The target is a Centromere protein J C-terminal domain-containing protein from Pseudomonas.

Target sequence: MGVAKNPDGSISLSDGSLVNPGQTAVTRPDGIIQHVDGRVEHPDGRIVWPDDTVEYPDGRIVWADGTEQLADGSIKYPDGLAYDAQGNLQEL

Starting binder sequence: MSKLERKIRRRLKRLLRLIREVIRRNVEKLKRFYRRVSSNPNLSRKQKRRAIARAIERMIIRIIAQIASAIRFFLILVEADIAEDLQQ

In silico complex, binder last:
């Protein structure tokens, strides 16, 4: 149940996780990838940042306060204010 | 100096470089935000001060979170170094 350095330069950890040869990320057995800069990649394509920002595979971004930006750049705030991709205020 | 000590020293140097870069990038973002806010004619002096104070707080929280992640990764690598050393 030890830690083992593999011939290709990767490192096998005791929980089954694998550190890449460049030592910039660790991949867990469930497929989650934890990067040295703090971002976490999920198998479903989400990227979660250490400030709780979530990037979705369709290009949508959701911040911890609930602010949502769509792939086209339009933004919707948790208080109901919305802006289209050109930055124009949407009618409520 | 032992082989293990040399490896850990090299990893610590890499960690310190990463920490410096994390701080530099976040400070650059704050500088850009400061310029945008300070030049906004629609904001009062009080609103500018509040916006900048909140941005500083947000930056510090983000830096701490990124540094904590970098330290956790460093410890994973050191654990691997120790395990390798004990096999010899």
């Amino acid at each position: 149940m030890g830690v083992a350095k593999n011939p290709d330069g990767s490192i096998s950890l005791s929980d089954g996780s694998l550190v890449n040869p460049g030592q910039t990320a660790v991949t867990r057995p469930d497929g989650i990838i934890q990067h040295v800069d703090g971002r976490v990649e999920h198998p479903d394509g989400r990227i979660v940042w250490p400030d709780d920002t979530v990037e979705y595979p369709d290009g949508r971004i959701v911040w911890a306060d609930g602010t949502e930006q769509l792939a086209d750049g339009s933004i919707k705030y948790p208080d109901g204010l919305a802006y289209d991709a050109q930055g124009n205020l949407q009618e409520l | 100096m032992s082989k293990l000590e040399r490896k850990i020293r090299r990893r610590l140097k890499r960690l310190l470089r990463l920490i410096r870069e994390v701080i530099r990038r976040n400070v650059e973002k704050l500088k850009r935000f400061y310029r945008r806010v300070s030049s906004n004619p629609n904001l009062s002096r009080k609103q500018k001060r509040r916006a900048i104070a909140r941005a500083i707080e947000r930056m510090i929280i983000r830096i701490i979170a990124q540094i904590a992640s970098a330290i956790r990764f460093f410890l994973i690598l050191v654990e691997a170094d120790i395990a390798e050393d004990l096999q010899q």

Every structure and every effect on binding described here is a computational prediction, not a measurement.

## Mutant 1: Phe73Met, Glu84Arg

In the binder's second helix, Phe73 rests against target Gln23, Thr24, Ala25, Val26 and Val36, while Glu84 grazes target Lys5. This mutant is predicted to perform worse than the parent sequence, here the starting binder. It cannot be placed reliably on the target. Losing a broad aromatic contact or bringing positive charge near Lys5 could be responsible.

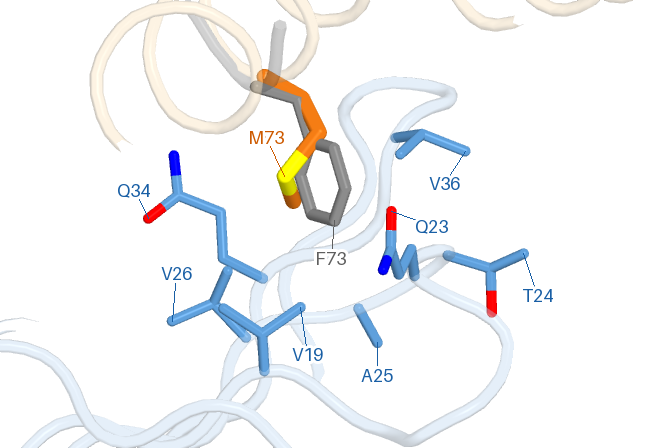
Phe73Met beside target Gln23 to Val26 and Val36, with the old side chain gray, the new one orange and target residues blue. Here and below, any dashes link polar atoms that lie close in one sampled model; some don't hold up in repeat predictions, and the text doesn't count them.

## Mutant 2: Arg11Glu, Ala80Arg

Arg11, in the binder's first helix, hydrogen-bonds to target Gln23, and Ala80, in the second, sits against target Ile11. The substitutions are predicted to reduce affinity sharply. No dependable binding mode emerges. Glutamate cannot replace arginine as a hydrogen-bond donor, and a long, charged residue probably suits the nonpolar Ile11 poorly.

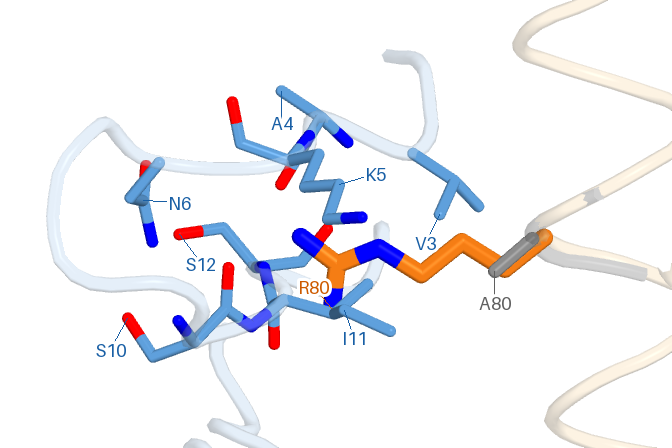
Ala80Arg, laid onto the parent's pose, near target Val3, Lys5 and Ile11.

## Mutant 3: Ala70Trp, Glu84His

Ala70 of the binder's second helix lightly touches target Val36, as Glu84 does target Lys5. The prediction: a worse binder. Its position on the target is uncertain. Tryptophan may be too bulky beside Val36, although histidine could share the blame.

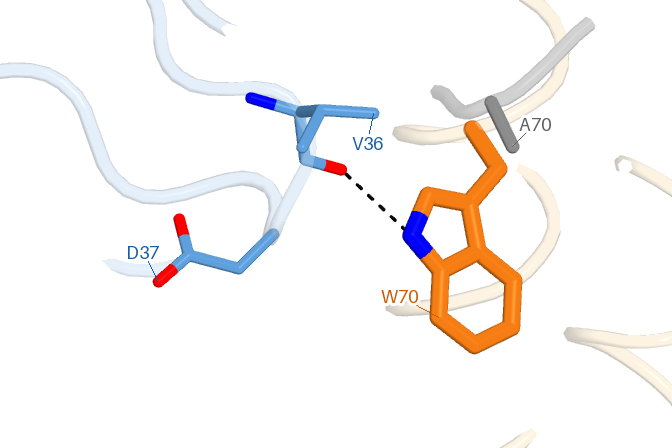
Ala70Trp with target Val36 and Asp37.

## Mutant 4: Leu18Glu, Ser69Gly

Binder Leu18, in the first helix, leans on target Val36, and Ser69, in the second, skims target Val36, Gly38 and Pro50. Carrying both mutations, the binder is predicted to bind like the parent sequence, which is kept. Glu18 still meets Val36 but lies near the like-charged target Asp37, while Gly69 makes only faint contact. New interactions elsewhere, including a hydrogen bond from binder Arg14 to the target's Gln23 backbone, may offset the repulsion.

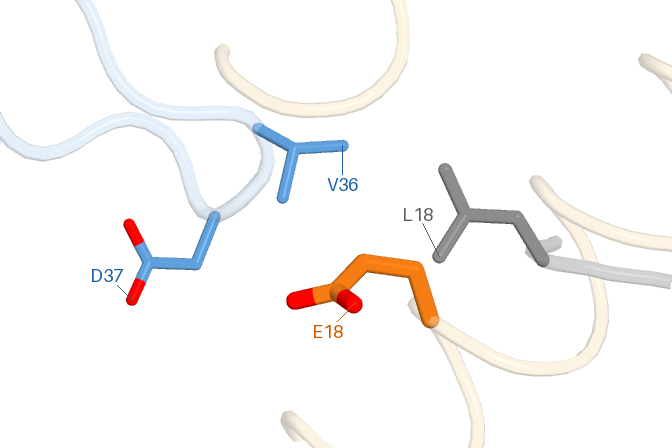
Leu18Glu with target Val36 and Asp37.

## Mutant 5: Phe73Ile, Ala80Lys

Binder Phe73 covers target Gln23 to Val26 and Val36, and Ala80 meets target Ile11. These mutations are expected to weaken binding greatly. The model finds no convincing pose. Isoleucine is hydrophobic but lacks the ring's flat face, and lysine brings charge to a nonpolar contact, so either could do harm.

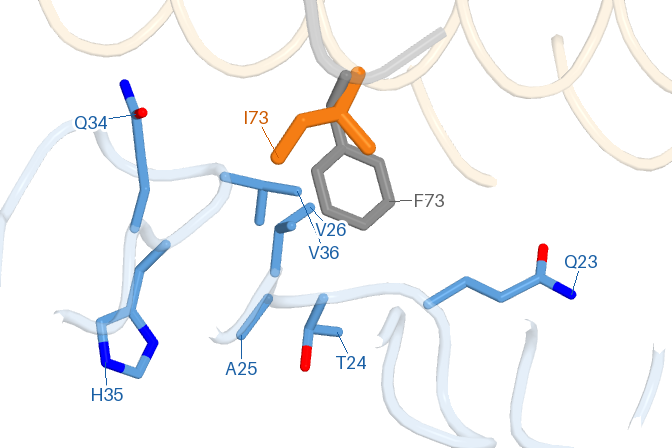
Phe73Ile with target Gln23 to Val26 and Val36.

## Mutant 6: Leu18Ile, Glu84Leu

Binder Leu18 contacts target Val36, while Glu84 only brushes target Lys5. Against the target, this mutant is predicted to outperform the parent sequence, and it becomes the new parent. Ile18 keeps the Val36 contact, Leu84 settles against target Val3 and Ala4, and binder Arg14 gains a hydrogen bond to the target's Gln23 backbone. The added hydrophobic contact is a plausible explanation, though neither mutation is tested alone.

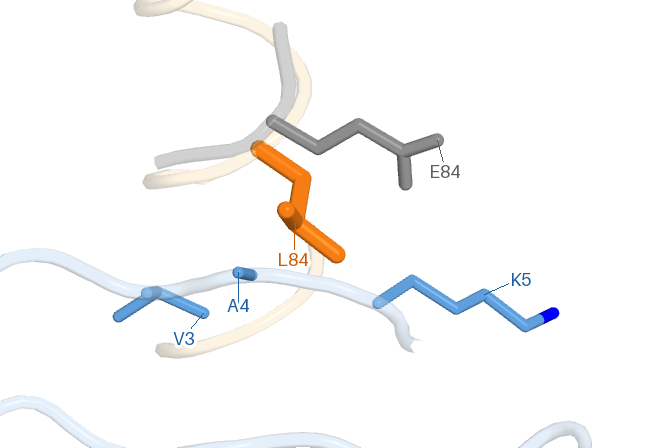
Glu84Leu with target Val3, Ala4 and Lys5.

## Mutant 7: Arg58Tyr, Ala83Ser

Along the binder's second helix, Arg58 forms a salt bridge with target Asp65, and Ala83 lies against target Val3. The substitutions lower the predicted affinity. Ser83 stays on Val3, but Tyr58 merely rests on Asp65, and binder Arg25 loses its salt bridge to target Asp37. Weaker polar pairing with these acidic residues may explain the decline.

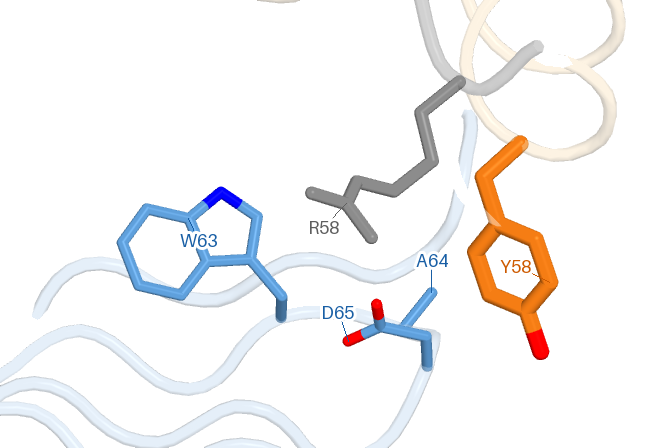
Arg58Tyr with target Trp63, Ala64 and Asp65.

## Mutant 8: Leu43Thr, Leu77Val

Leu43, in the loop between the binder's helices, contacts target Tyr83, and Leu77, in the second helix, contacts target Gln23. The computed result: a worse binder. Thr43 has no lasting partner, and Val77 hardly reaches Gln23. Both positions seem to benefit from leucine's length.

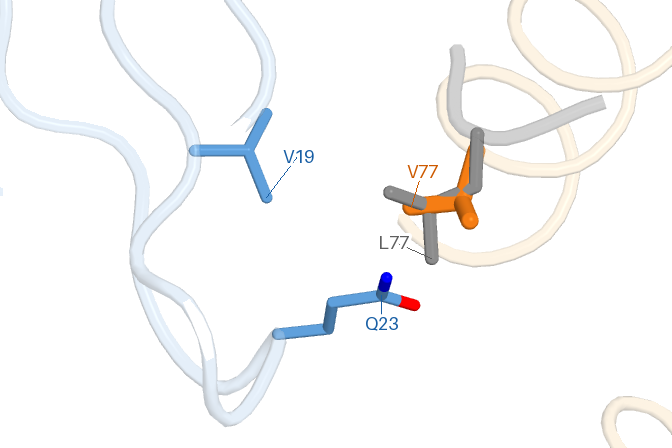
Leu77Val with target Val19 and Gln23.

## Mutant 9: Ala80Pro, Leu84Ala

Binder Ala80 now sits loosely by target Val3, Ile11 and Leu13, while Leu84 lies on target Val3 and Ala4. With these mutations, the binder is predicted to bind far worse than the parent sequence. It has no trustworthy pose. Proline probably disrupts the helix, and alanine gives up most of leucine's hydrophobic surface.

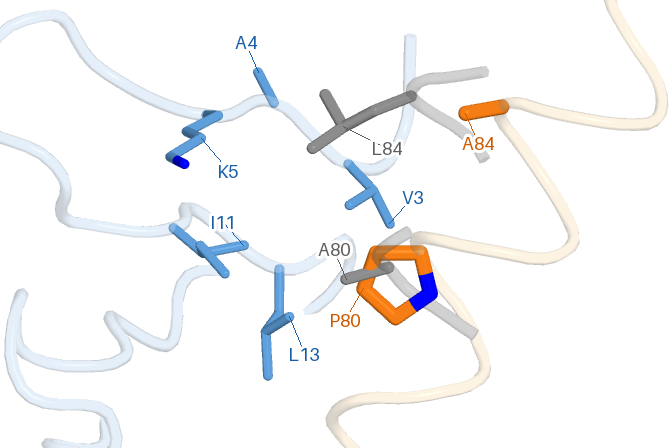
Leu84Ala and Ala80Pro with target Val3, Ala4, Ile11 and Leu13.

## Mutant 10: Asn40Ser, Leu77Ser

Asn40, in the binder's loop, grazes target Gly87, and Leu77 rests on target Gln23. The pair is expected to weaken binding severely. The mutant cannot be positioned with confidence. Since Asn40 contributes little contact, shortening Leu77 again is the likelier cause.

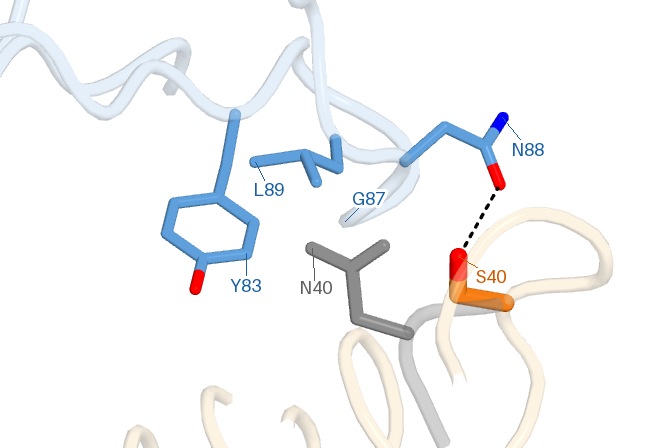
Asn40Ser with target Tyr83, Gly87, Asn88 and Leu89.

## Mutant 11: Val37Ile, Asn40Phe

Val37, in the binder's first helix, has no consistent target partner, and Asn40 just reaches target Gly87. This mutant is predicted to perform far better than the parent sequence and replaces it. Ile37 also lacks a stable contact, but Phe40 lies against target Tyr83, Gln86 and Gly87. Binder Arg36 gains a hydrogen bond to the target's Gly73 backbone, and binder Arg62 engages target Trp49 and Asp51. The ring may anchor the loop and help seat the rest, though Ile37 could contribute.

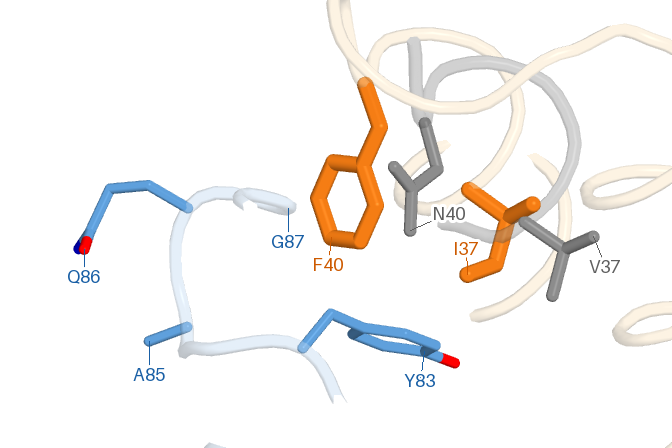
Asn40Phe and Val37Ile with target Tyr83, Gln86 and Gly87.

## Mutant 12: Phe40Asn, Arg62Lys

Binder Phe40 covers target Tyr83, Gln86 and Gly87. Arg62, in the second helix, touches target Trp49, forms a salt bridge with Asp51 and hydrogen-bonds to Thr53. The substitutions cause a large drop in predicted affinity. Asn40 and Lys62 retain only glancing contacts, with Gly87 and Asp51 respectively, and binder Arg36 loses its hydrogen bond. Removing the aromatic anchor may loosen this whole region, but the two effects cannot be separated here.

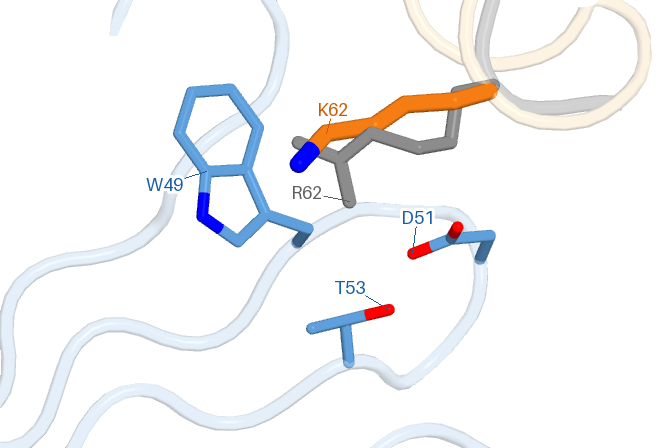
Arg62Lys with target Trp49, Asp51 and Thr53.

## Mutant 13: Arg58His, Arg62Lys

In the current parent, binder Arg58 lies on target Trp63, and Arg62 engages target Trp49, Asp51 and Thr53. The prediction: a better binder, which becomes the parent sequence. His58 fits against target Trp63, Asp65 and Thr67 and hydrogen-bonds to Asp65, while Lys62 keeps the Asp51 salt bridge. A compact polar ring appears to suit this site. Lysine is tolerated here, which points toward Phe40Asn as the main problem in mutant 12.

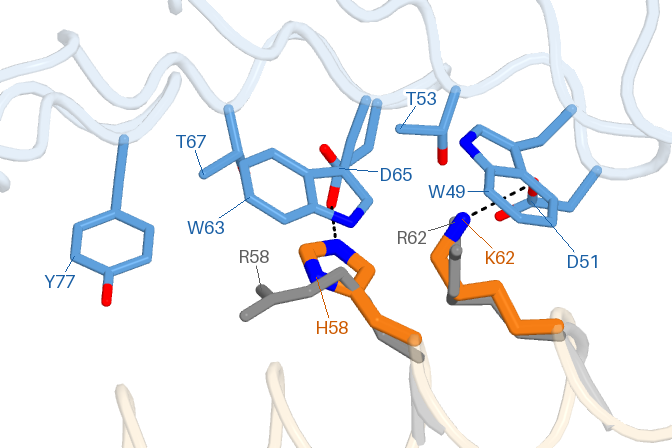
Arg62Lys and Arg58His with target Asp51, Trp63, Asp65 and Thr67.

## Mutant 14: Gln66Ala, Phe73Met

In the binder's second helix, Gln66 contacts target Asp37, Trp49 and Pro50, and Phe73 spans target Gln23 to Val26 and Val36. So mutated, the binder is predicted to bind worse than the parent sequence. Ala66 makes little contact, and Met73 shifts toward target Gln34 and His35, leaving Gln23 to Ala25. Binder Lys62 also loses its salt bridge. Both replacements probably fill their sites less well.

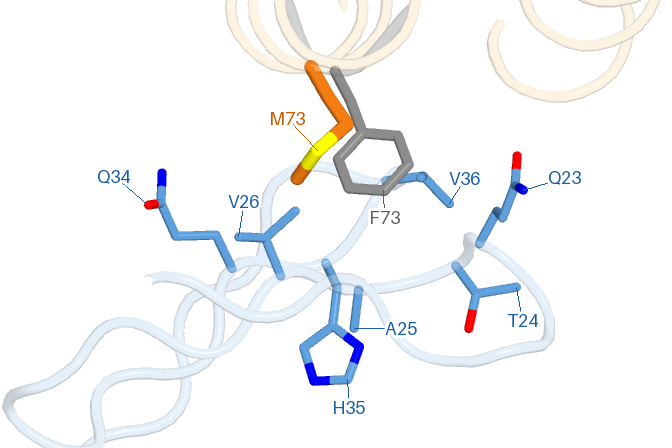
Phe73Met with target Gln23 to Val26 and Gln34 to Val36.

## Mutant 15: Arg50Lys, Ser69Ala

Arg50, in the binder's second helix, forms a salt bridge with target Asp79, while Ser69 skims target Val36 to Gly38 and Pro50. These mutations are expected to leave binding as is, and the parent sequence stays. Lys50 preserves the salt bridge, and Ala69 nestles against Pro50. Positive charge at 50 and small size at 69 seem sufficient.

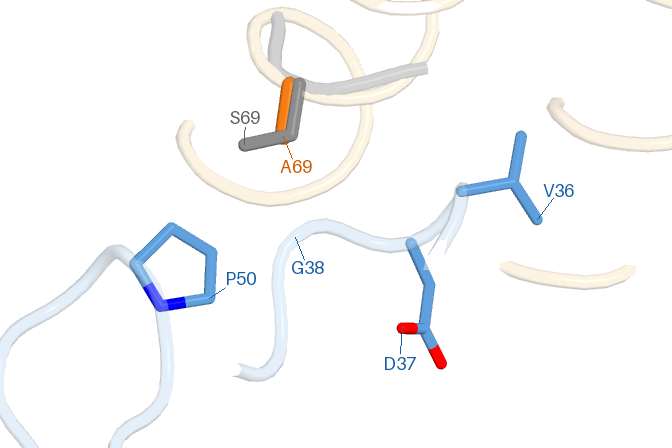
Ser69Ala with target Val36, Asp37, Gly38 and Pro50.

## Mutant 16: Arg14Asn, Phe40Asn

Arg14, in the binder's first helix, hydrogen-bonds to the backbone of target Gly22 and Gln23, and Phe40 rests on target Tyr83, Gln86 and Gly87. This mutant is predicted to fall short of the parent sequence. Asn14 loses steady contact. Asn40 hydrogen-bonds to the Gly87 backbone, but neighboring contacts from binder Arg36, Ile37 and Leu43 are lost. That hydrogen bond seems a poor exchange for the ring, and Arg14's reach may be missed too.

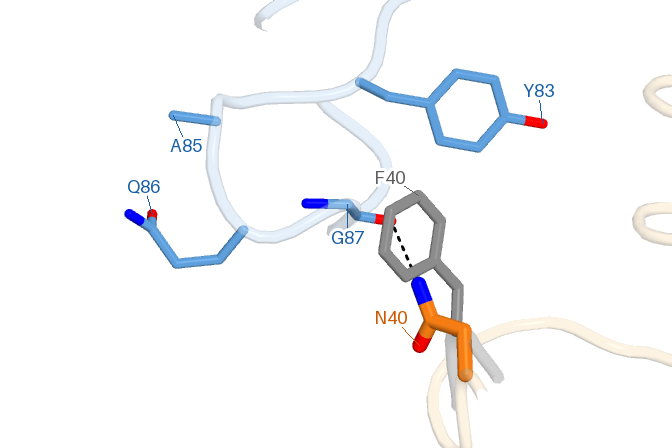
Phe40Asn with target Tyr83, Gln86 and Gly87.

## Mutant 17: Arg54Tyr, Gln87Val

In the binder's second helix, Arg54 lies on target Tyr77 and forms a salt bridge with Asp79, while Gln87 hydrogen-bonds to the target's Val3 backbone. The substitutions are neutral for predicted affinity and are not carried forward. Tyr54 contacts target Tyr77, Pro78 and Asp79, hydrogen-bonding to the last, whereas Val87 has no regular partner. Gains and losses may cancel.

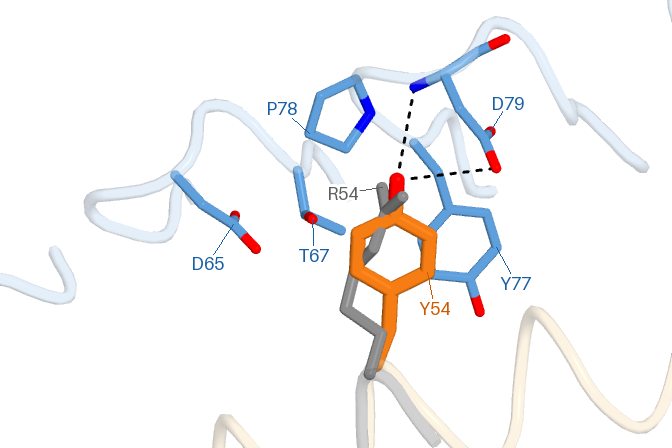
Arg54Tyr with target Tyr77, Pro78 and Asp79.

## Mutant 18: Arg14Met, Ala80Lys

Binder Arg14 bonds to the backbone of target Gly22 and Gln23, and Ala80 lightly touches target Val3, Ile11 and Leu13. The modelled outcome: a worse binder. Met14, whose side chain cannot donate hydrogen bonds, only brushes the target, and Lys80 finds no stable partner. Binder Phe73 loses target Thr24 and Ala25, suggesting that this end of the helix is displaced.

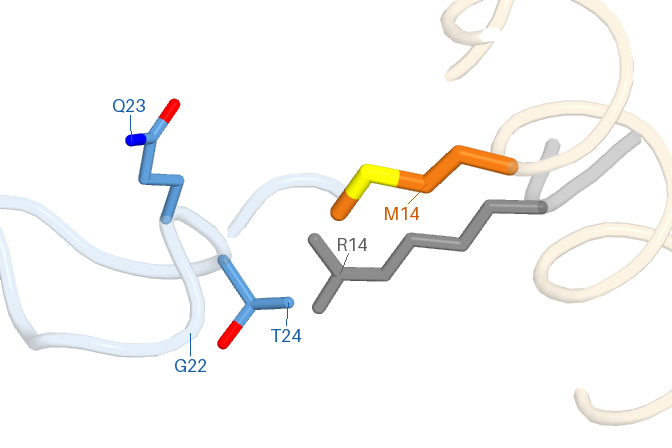
Arg14Met with target Gly22, Gln23 and Thr24.

## Mutant 19: Arg11Lys, Ala80Arg

Binder Arg11 hydrogen-bonds to target Gln23, and Ala80 lies near target Val3, Ile11 and Leu13. Carrying these mutations, the binder is predicted to bind worse than the parent sequence. Neither new side chain holds a contact. Binder Ser69 gains hydrogen bonds to the target backbone, but Phe73 again loses target Thr24 and Ala25. The shared loss suggests that a long, charged residue at 80 pushes the helix aside.

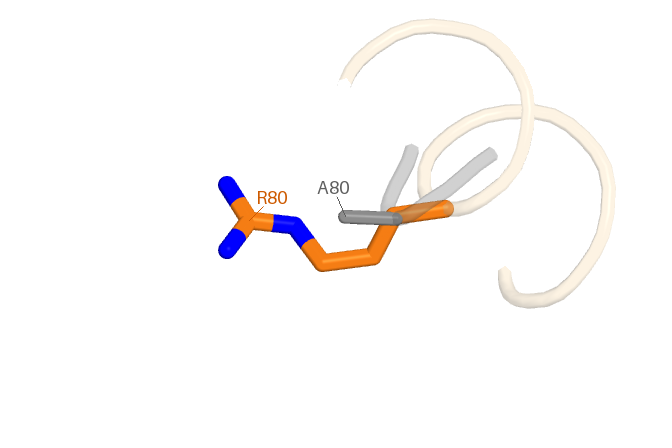
Ala80Arg, with the parent binder laid onto the new pose and no target residue close enough to draw.

## What the predictions favor

The best design is mutant 13, which carries Leu18Ile, Val37Ile, Asn40Phe, Arg58His, Arg62Lys and Glu84Leu. It has a confidently modelled interface and is predicted to bind far better than the starting binder.

Final binder sequence: MSKLERKIRRRLKRLLRIIREVIRRNVEKLKRFYRRISSFPNLSRKQKRRAIARAIEHMIIKIIAQIASAIRFFLILVEADIALDLQQ

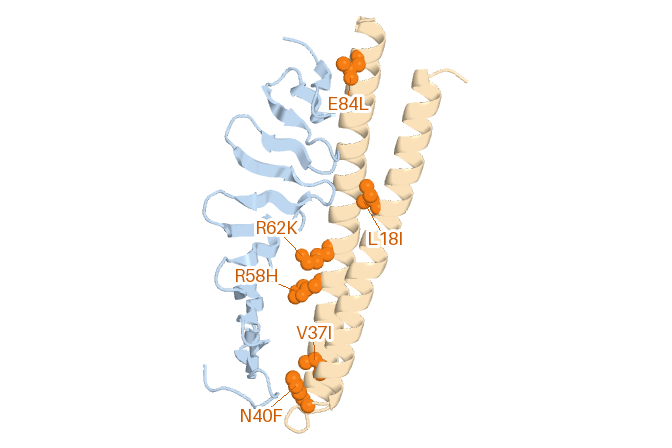
The final complex, with the target pale blue, the binder pale orange and side chains that differ from the start as orange spheres.

Because mutations come in pairs, each position's role is inferred. The predictions favor phenylalanine at binder position 73, over target Gln23 to Val26 and Val36, and at 40, against target Tyr83, Gln86 and Gly87. Leucines at 43, 77 and 84 extend the nonpolar contact to target Tyr83, Val19 and Val3 respectively.

The target's aspartates call for polar partners on the binder: histidine at 58 for Asp65, and positive residues at 25 for Asp37, 62 for Asp51 and 50 for Asp79, where arginine or tyrosine at 54 also serves. Arginines at binder positions 11 and 14 supply hydrogen bonds around target Gln23, and glutamine at 66 fills the space by target Trp49 and Pro50.

The predictions also favor keeping binder positions 69, 70 and 80 small. They argue against lysine, arginine or proline at 80, against shortening the interface leucines, and against giving up either phenylalanine.